The binder covered a largely nonpolar surface of 60S ribosomal protein L27 from flowering plants (Mesangiospermae), made up of short stretches of strand, neighbouring loops and both ends of the chain.

The target sequence was: MVKFLKQNKAVVVLQGRFAGRKAVIVRSFDDGTRDRPYGHCLVAGIAKYPKKVIRKDSAKKTAKKSRVKAFIKLVNYNHLMPTRYTLDVDLKDVVTVDALQSRDKKVTAAKETKARFEERFKTGKNRWFFTKLRF

The starting minibinder, 66 residues long, was: DKVEKLFKKLSKKDKKSQLKIMKKFARKQKDPEIKEYKKRAVKAFKKNKDEVAQQILYAFIEFVLA

Predicted starting complex, target first:
Amino acid sequence: MVKFLKQNKAVVVLQGRFAGRKAVIVRSFDDGTRDRPYGHCLVAGIAKYPKKVIRKDSAKKTAKKSRVKAFIKLVNYNHLMPTRYTLDVDLKDVVTVDALQSRDKKVTAAKETKARFEERFKTGKNRWFFTKLRF
Amino acid sequence: DKVEKLFKKLSKKDKKSQLKIMKKFARKQKDPEIKEYKKRAVKAFKKNKDEVAQQILYAFIEFVLA
């Protein structure tokens, strides 16, 4: 069985507030759940992209430009476009369905997700994921 | 990179031309699951404007060339 919407797959959200935004699949629910009886994914994505960092920038300026804002959402398969990229940032322990049950849990999970995305961005890896398409 | 080249070529065209090309890729697709992803992208591209539509086009091209 070939499956384009797997854990660690980078996707683009197609509908809603975050349409056009890049996200990574943390968990897939192919058979759905009681509350959502359709294929859907738990995704973590980029709400606000980091700025371009150059070699001249001070450590303070680099840290400021490296800030990322993350979102966490359950998204219907119909609203996800798979990409050729993967992102192996470990989010399973932080981004869970339970984390979406209350605002406090959601804020906490988003803060940790932000931290992990920022750490990955600072390594220079996965630049495609952290780059907003410009036109 | 093949993705970037195709995106730059298509991004020069107007939205109607981009949509026509996207629809052609979906019509020619034989695998029903892959065809459905292409159709979803076409619908989302048509529904959205400007920057969002172009981000969806980029994602579509990556999907087609994968």
């Amino acid at each position: 069985m070939v499956k384009f919407l797997k854990q660690n797959k980078a996707v683009v959200v197609l509908q809603g507030r975050f349409a056009g935004r890049k996200a990574v699949i943390v968990r897939s629910f192919d058979d759905g759940t009681r509350d959502r009886p359709y294929g859907h994914c738990l995704v973590a994505g980029i709400a606000k992209y980091p700025k371009k960092v150059i070699r001249k920038d001070s450590a303070k300026k680099t840290a400021k430009k490296s800030r990322v804002k993350a979102f966490i959402k359950l998204v219907n398969y119909n609203h996800l476009m798979p990409t050729r990229y993967t992102l192996d940032v470990d989010l399973k322990d932080v981004v869970t369905v339970d984390a979406l049950q209350s605002r406090d849990k959601k804020v906490t999970a988003a803060k940790e997700t932000k931290a992990r995305f920022e750490e990955r961005f600072k390594t220079g890896k996965n630049r495609w994921f952290f780059t907003k398409l410009r036109f | 990179d093949k993705v970037e080249k195709l995106f730059k070529k298509l991004s020069k065209k107007d939205k109607k031309s981009q949509l026509k090309i996207m629809k052609k890729f979906a019509r020619k697709q034989k695998d029903p699951e892959i065809k459905e992803y292409k159709k979803r992208a076409v619908k989302a591209f048509k529904k959205n404007k400007d920057e969002v539509a172009q981000q969806i086009l980029y994602a579509f091209i990556e999907f087609v060339l994968a």

All structures and effects on binding here are a model's presumably reasonable guesses, not measurements. Each variant was made from, and compared with, the best design so far, called the parent. Swaps always refer to binder residues.

The first variant, R40->N + F63->Y, was predicted to bind more tightly than the start. The shorter N40 gave up a hydrogen bond to the backbone of target Y77 but bonded to that of N78. Y63 kept its ring against target M81 and P82 and also reached T83. Either swap could have helped, and both were kept.

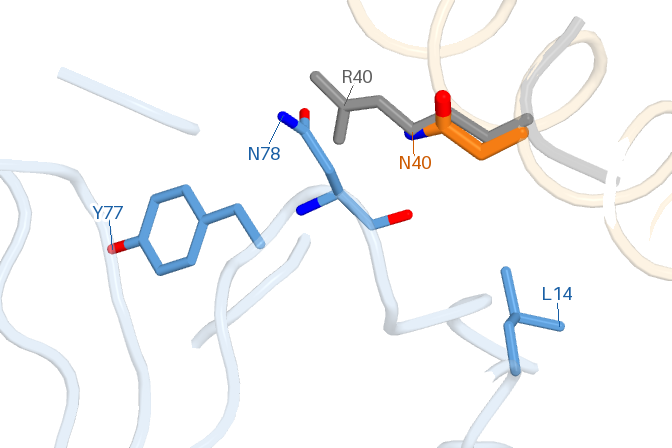
R40->N beside target L14, Y77 and N78, with the old side chain gray, the new one orange and target residues blue. Here and below, any dashes link polar atoms that lie close in one sampled model; the text follows the consensus of the predictions, so the two can differ.

The Y37->F + E62->D variant was judged better than its parent in modelled binding. Without the hydroxyl, F37 still lay against target F4, L5 and P82 and added V2, plausibly suiting this greasy patch. D62 preserved the salt bridge to target R84 and the hydrogen bond to Y85, though not the one to W128. Both swaps went forward.

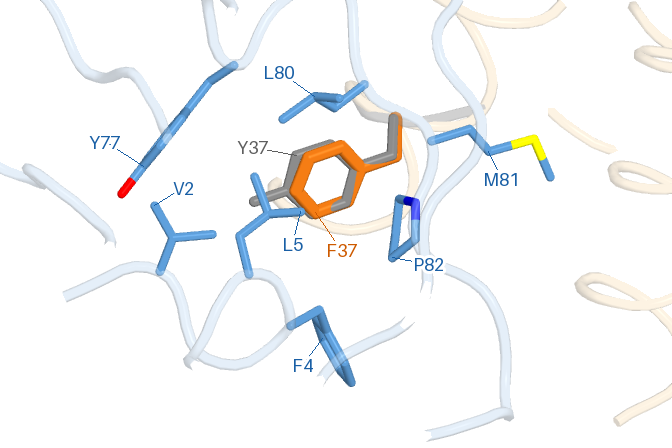
Y37->F among target V2, F4, L5 and P82.

With S11->A + Q55->E, the binder was expected to bind about as strongly as the parent. Position 11 had no steady contact either way. E55 retained glutamine's hydrogen bond to the backbone of target L133, which may explain the tie, while trading contact with F135 for G20 and K132. The parent stayed.

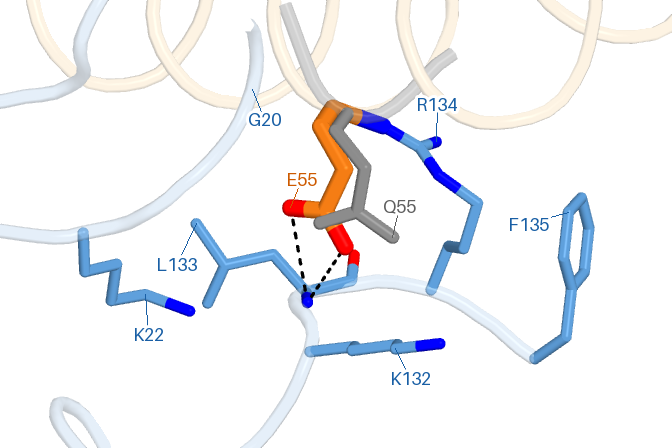
Q55->E near target G20, K132, L133 and F135.

Modelled on the target, A41->W + Q55->L + D62->E seemed a far weaker binder. W41 spread across target F4, M81 and P82, perhaps crowding the binder's F37, which lost target L5 and P82. L55 could not hydrogen-bond to target L133, and E62 lost the bond to target Y85. All were discarded.

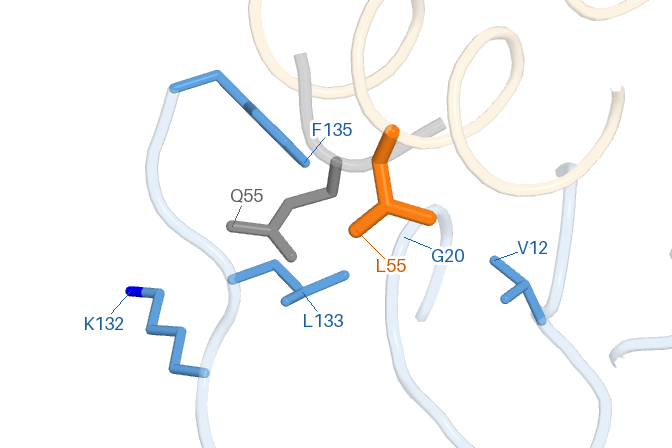
Q55->L near target V12, G20, L133 and F135.

In predicted binding, E33->K + F37->W was a step backward. E33 had touched target V2 and F4 and bonded to the backbone of K3, whereas lysine only grazed M1. The larger W37 lay on target M81 and P82, abandoning V2, F4 and L5. Both apparently loosened the hold on the target's N-terminus, and neither was kept.

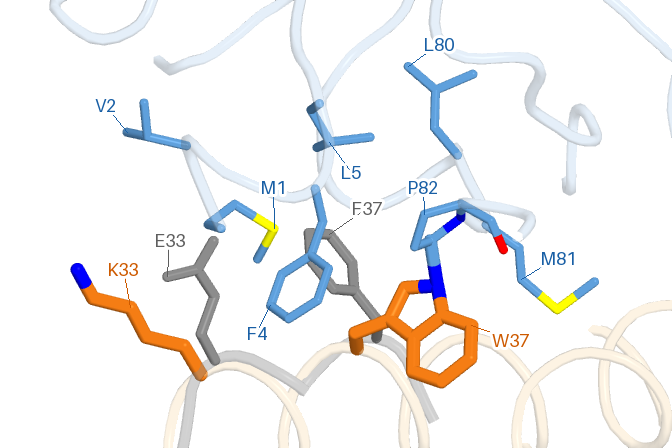
F37->W and E33->K beside target M1, V2, F4, L5, M81 and P82.

Next came N48->Q + A66->Q, computed to bind more tightly than the parent. N48 had only brushed target L14 and A19, while the longer glutamine hydrogen-bonded to the L14 backbone. Q66 rested on target R84, as alanine had. The new bond may have helped, and the pair joined the parent.

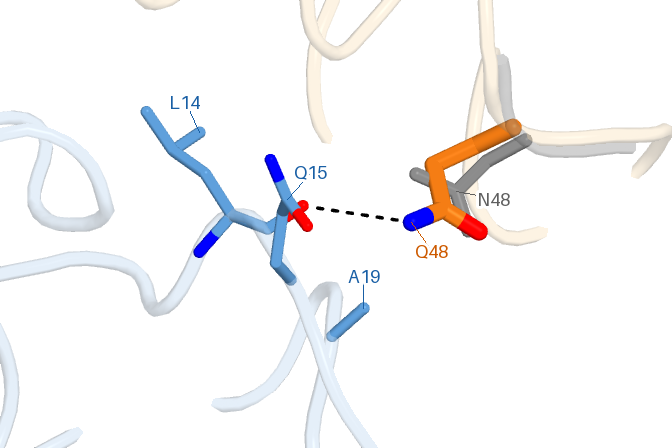
N48->Q beside target L14, Q15 and A19.

The E33->W + A41->L + E51->Y variant was judged far worse in modelled binding. W33 exchanged a hydrogen bond to target K3 for contact with M81 and P82, while L41 hardly reached target M81. Y51 bonded to the backbone of target L133 but forfeited the salt bridge with K132. The binder's I34 and F37 also lost target F4 and L5, respectively. The parent stood.

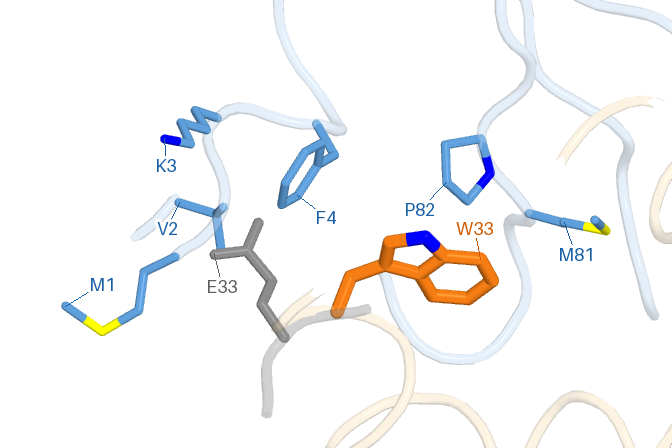
E33->W near target K3, F4, M81 and P82.

With D1->S + K43->R + Y58->K, the binder was predicted to bind more strongly. Positions 1 and 43 had no lasting target contact before or after. K58 stayed against target L133 and added a hydrogen bond to the backbone of R134. That was the visible gain, though the other swaps may have acted indirectly. All three were kept.

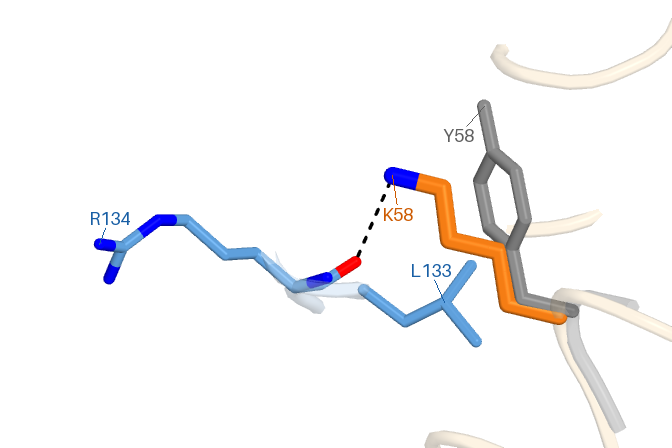
Y58->K beside target L133 and R134.

In the modelled complex, F37->M + A44->L looked far weaker. M37 held target F4 and P82 and gained M81, but let go of V2 and L5. L44 extended beyond target L14 to Q15 and H79. A flexible chain may have been a poor substitute for the flat ring, or leucine too bulky. Both were dropped.

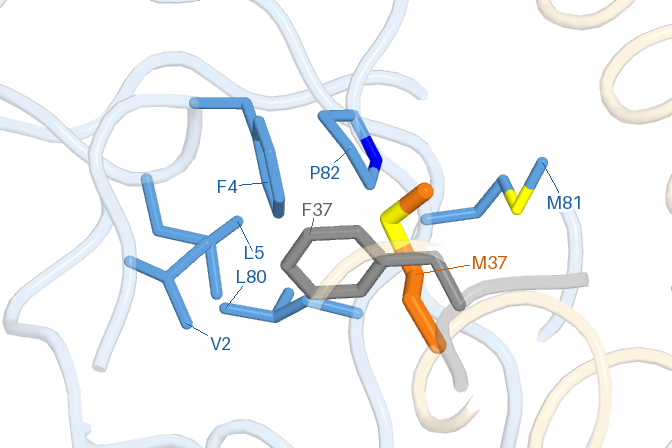
F37->M among target V2, F4, L5, M81 and P82.

For expected binding, I34->V + A41->Y + F60->N was a large setback. V34 still touched target F4, and Y41 added target L14. N60 put a polar amide where a ring had met the nonpolar target M81, and the binder's Y63 lost that methionine. Disturbed packing there was a plausible cause, and the parent remained.

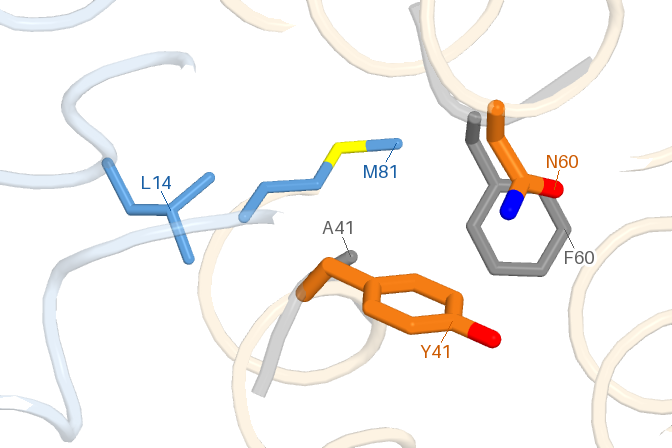
A41->Y and F60->N beside target L14 and M81.

Then came E51->D + F60->I, predicted to bind far more loosely. Aspartate kept the charge but apparently lacked the reach, losing the salt bridge to target K132 and contact with F135. I60 scarcely met target M81, and the binder's D62 lost target R84 and Y85. Neither swap survived.

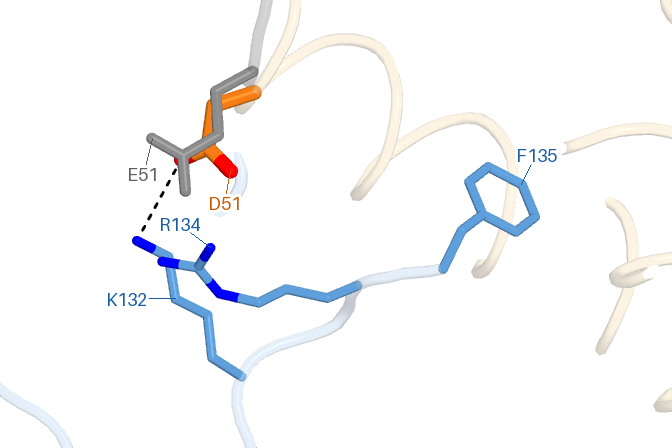
E51->D near target K132, R134 and F135.

The E33->S + Q48->N + Q54->R variant was judged better in computed binding. S33 touched only target F4, giving up V2 and K3. The restored N48 kept the bond to target L14, so that bond did not require glutamine. R54 added a hydrogen bond to the backbone of target F135, and the binder's L10 and S11 settled against that residue too. Gains at the target's C-terminus may have outweighed losses at its N-terminus. This became the parent.

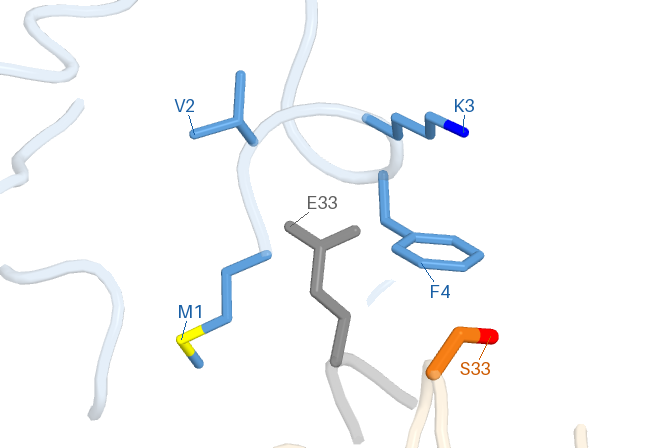
E33->S beside target M1, V2, K3 and F4.

With S11->A + A59->V, the binder was expected to bind more weakly. A11 lost target F135, as did the binder's L10 and L57, and R54 lost its hydrogen bond there. The branched V59 kept target V12 but traded L133 for M81. Since S11->A had appeared in a tie, valine was a suspect, although S11 had not then touched the target. Both were rejected.

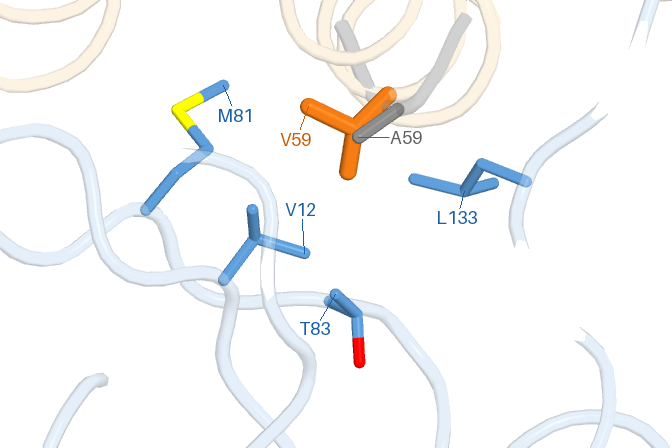
A59->V among target V12, M81, T83 and L133.

As modelled, N40->G + A41->G seemed a far weaker binder. G40 lost the contact with target N78, while position 41 remained only lightly engaged. The whole binder shifted, losing contacts with target F4 and F135. Adjacent glycines probably destabilized their helix, and the parent was retained.

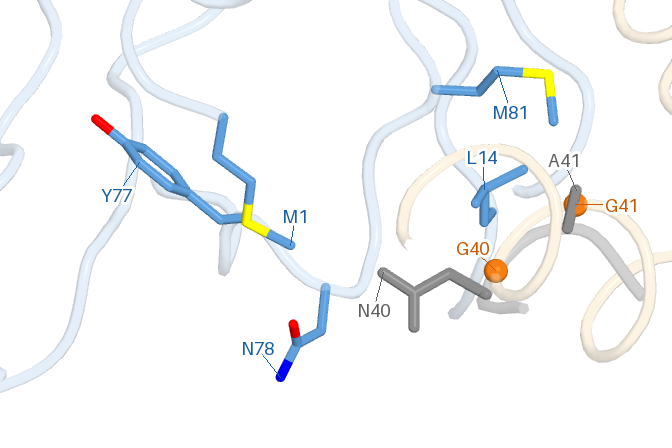
N40->G and A41->G near target L14, Y77, N78 and M81.

In predicted binding, L10->F + Q18->R + Q55->R lost ground. F10 stayed on target F135, and R18 met it more fully. R55 bonded to the backbone of target L133 but brought a positive charge close to K132. Repulsion may have hurt, as may the binder's A59 and Y63 losing target V12 and M81. None was kept.

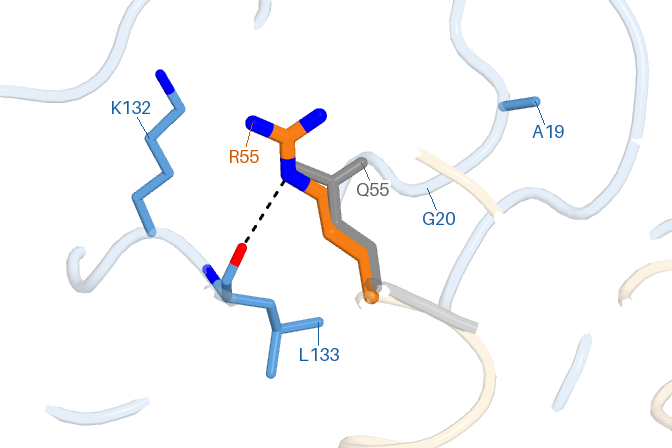
Q55->R beside target A19, G20, K132 and L133.

The pair L57->F + Y63->F was computed to bind far more loosely than the parent. Despite its size, F57 only skimmed target F135, which also lost contact with the binder's L10 and K58 and its hydrogen bond from R54. F63 kept target M81 and P82 but no longer reached T83. Either loss could have mattered, and the parent stayed.

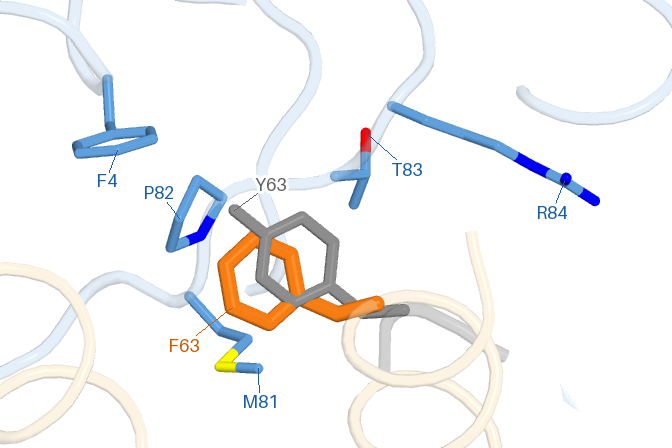
Y63->F near target M81, P82, T83 and R84.

The best design therefore carried D1->S + E33->S + Y37->F + R40->N + K43->R + Q54->R + Y58->K + E62->D + F63->Y + A66->Q. It was predicted to bind far better than the start, with a confidently modelled interface.

Its sequence was: SKVEKLFKKLSKKDKKSQLKIMKKFARKQKDPSIKEFKKNAVRAFKKNKDEVARQILKAFIDYVLQ

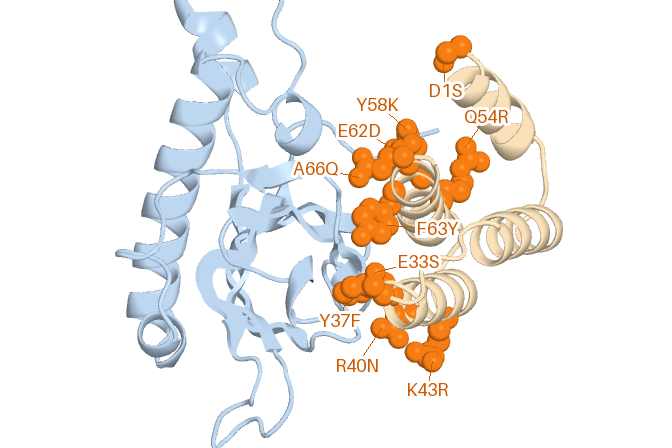
The final complex, with the target pale blue, the binder pale orange and side chains that differ from the start as orange spheres.

Because swaps always came in groups, the preferences of individual positions remain inferences. The predictions favored aromatic rings on the nonpolar patch: F37 against target F4, L5 and P82, F60 against target M81, and Y63 across target M81 to T83. They also favored surrounding the target's terminal F135 with the binder's F7, L10, S11 and L57, plus the long, positive R54 and K58, which could reach nearby backbone. Amides suited position 40, beside target N78, and position 48, beside the backbone of target L14.

Small side chains fared best in between, with alanine at binder positions 41, 44 and 59. The predictions went against variants with bulk at those sites, glycines at 40 and 41, tryptophan or methionine at 37, or no ring at 60. Near target K132, they favored a full-length glutamate at 51 and glutamine or glutamate at 55, rather than leucine or another positive charge.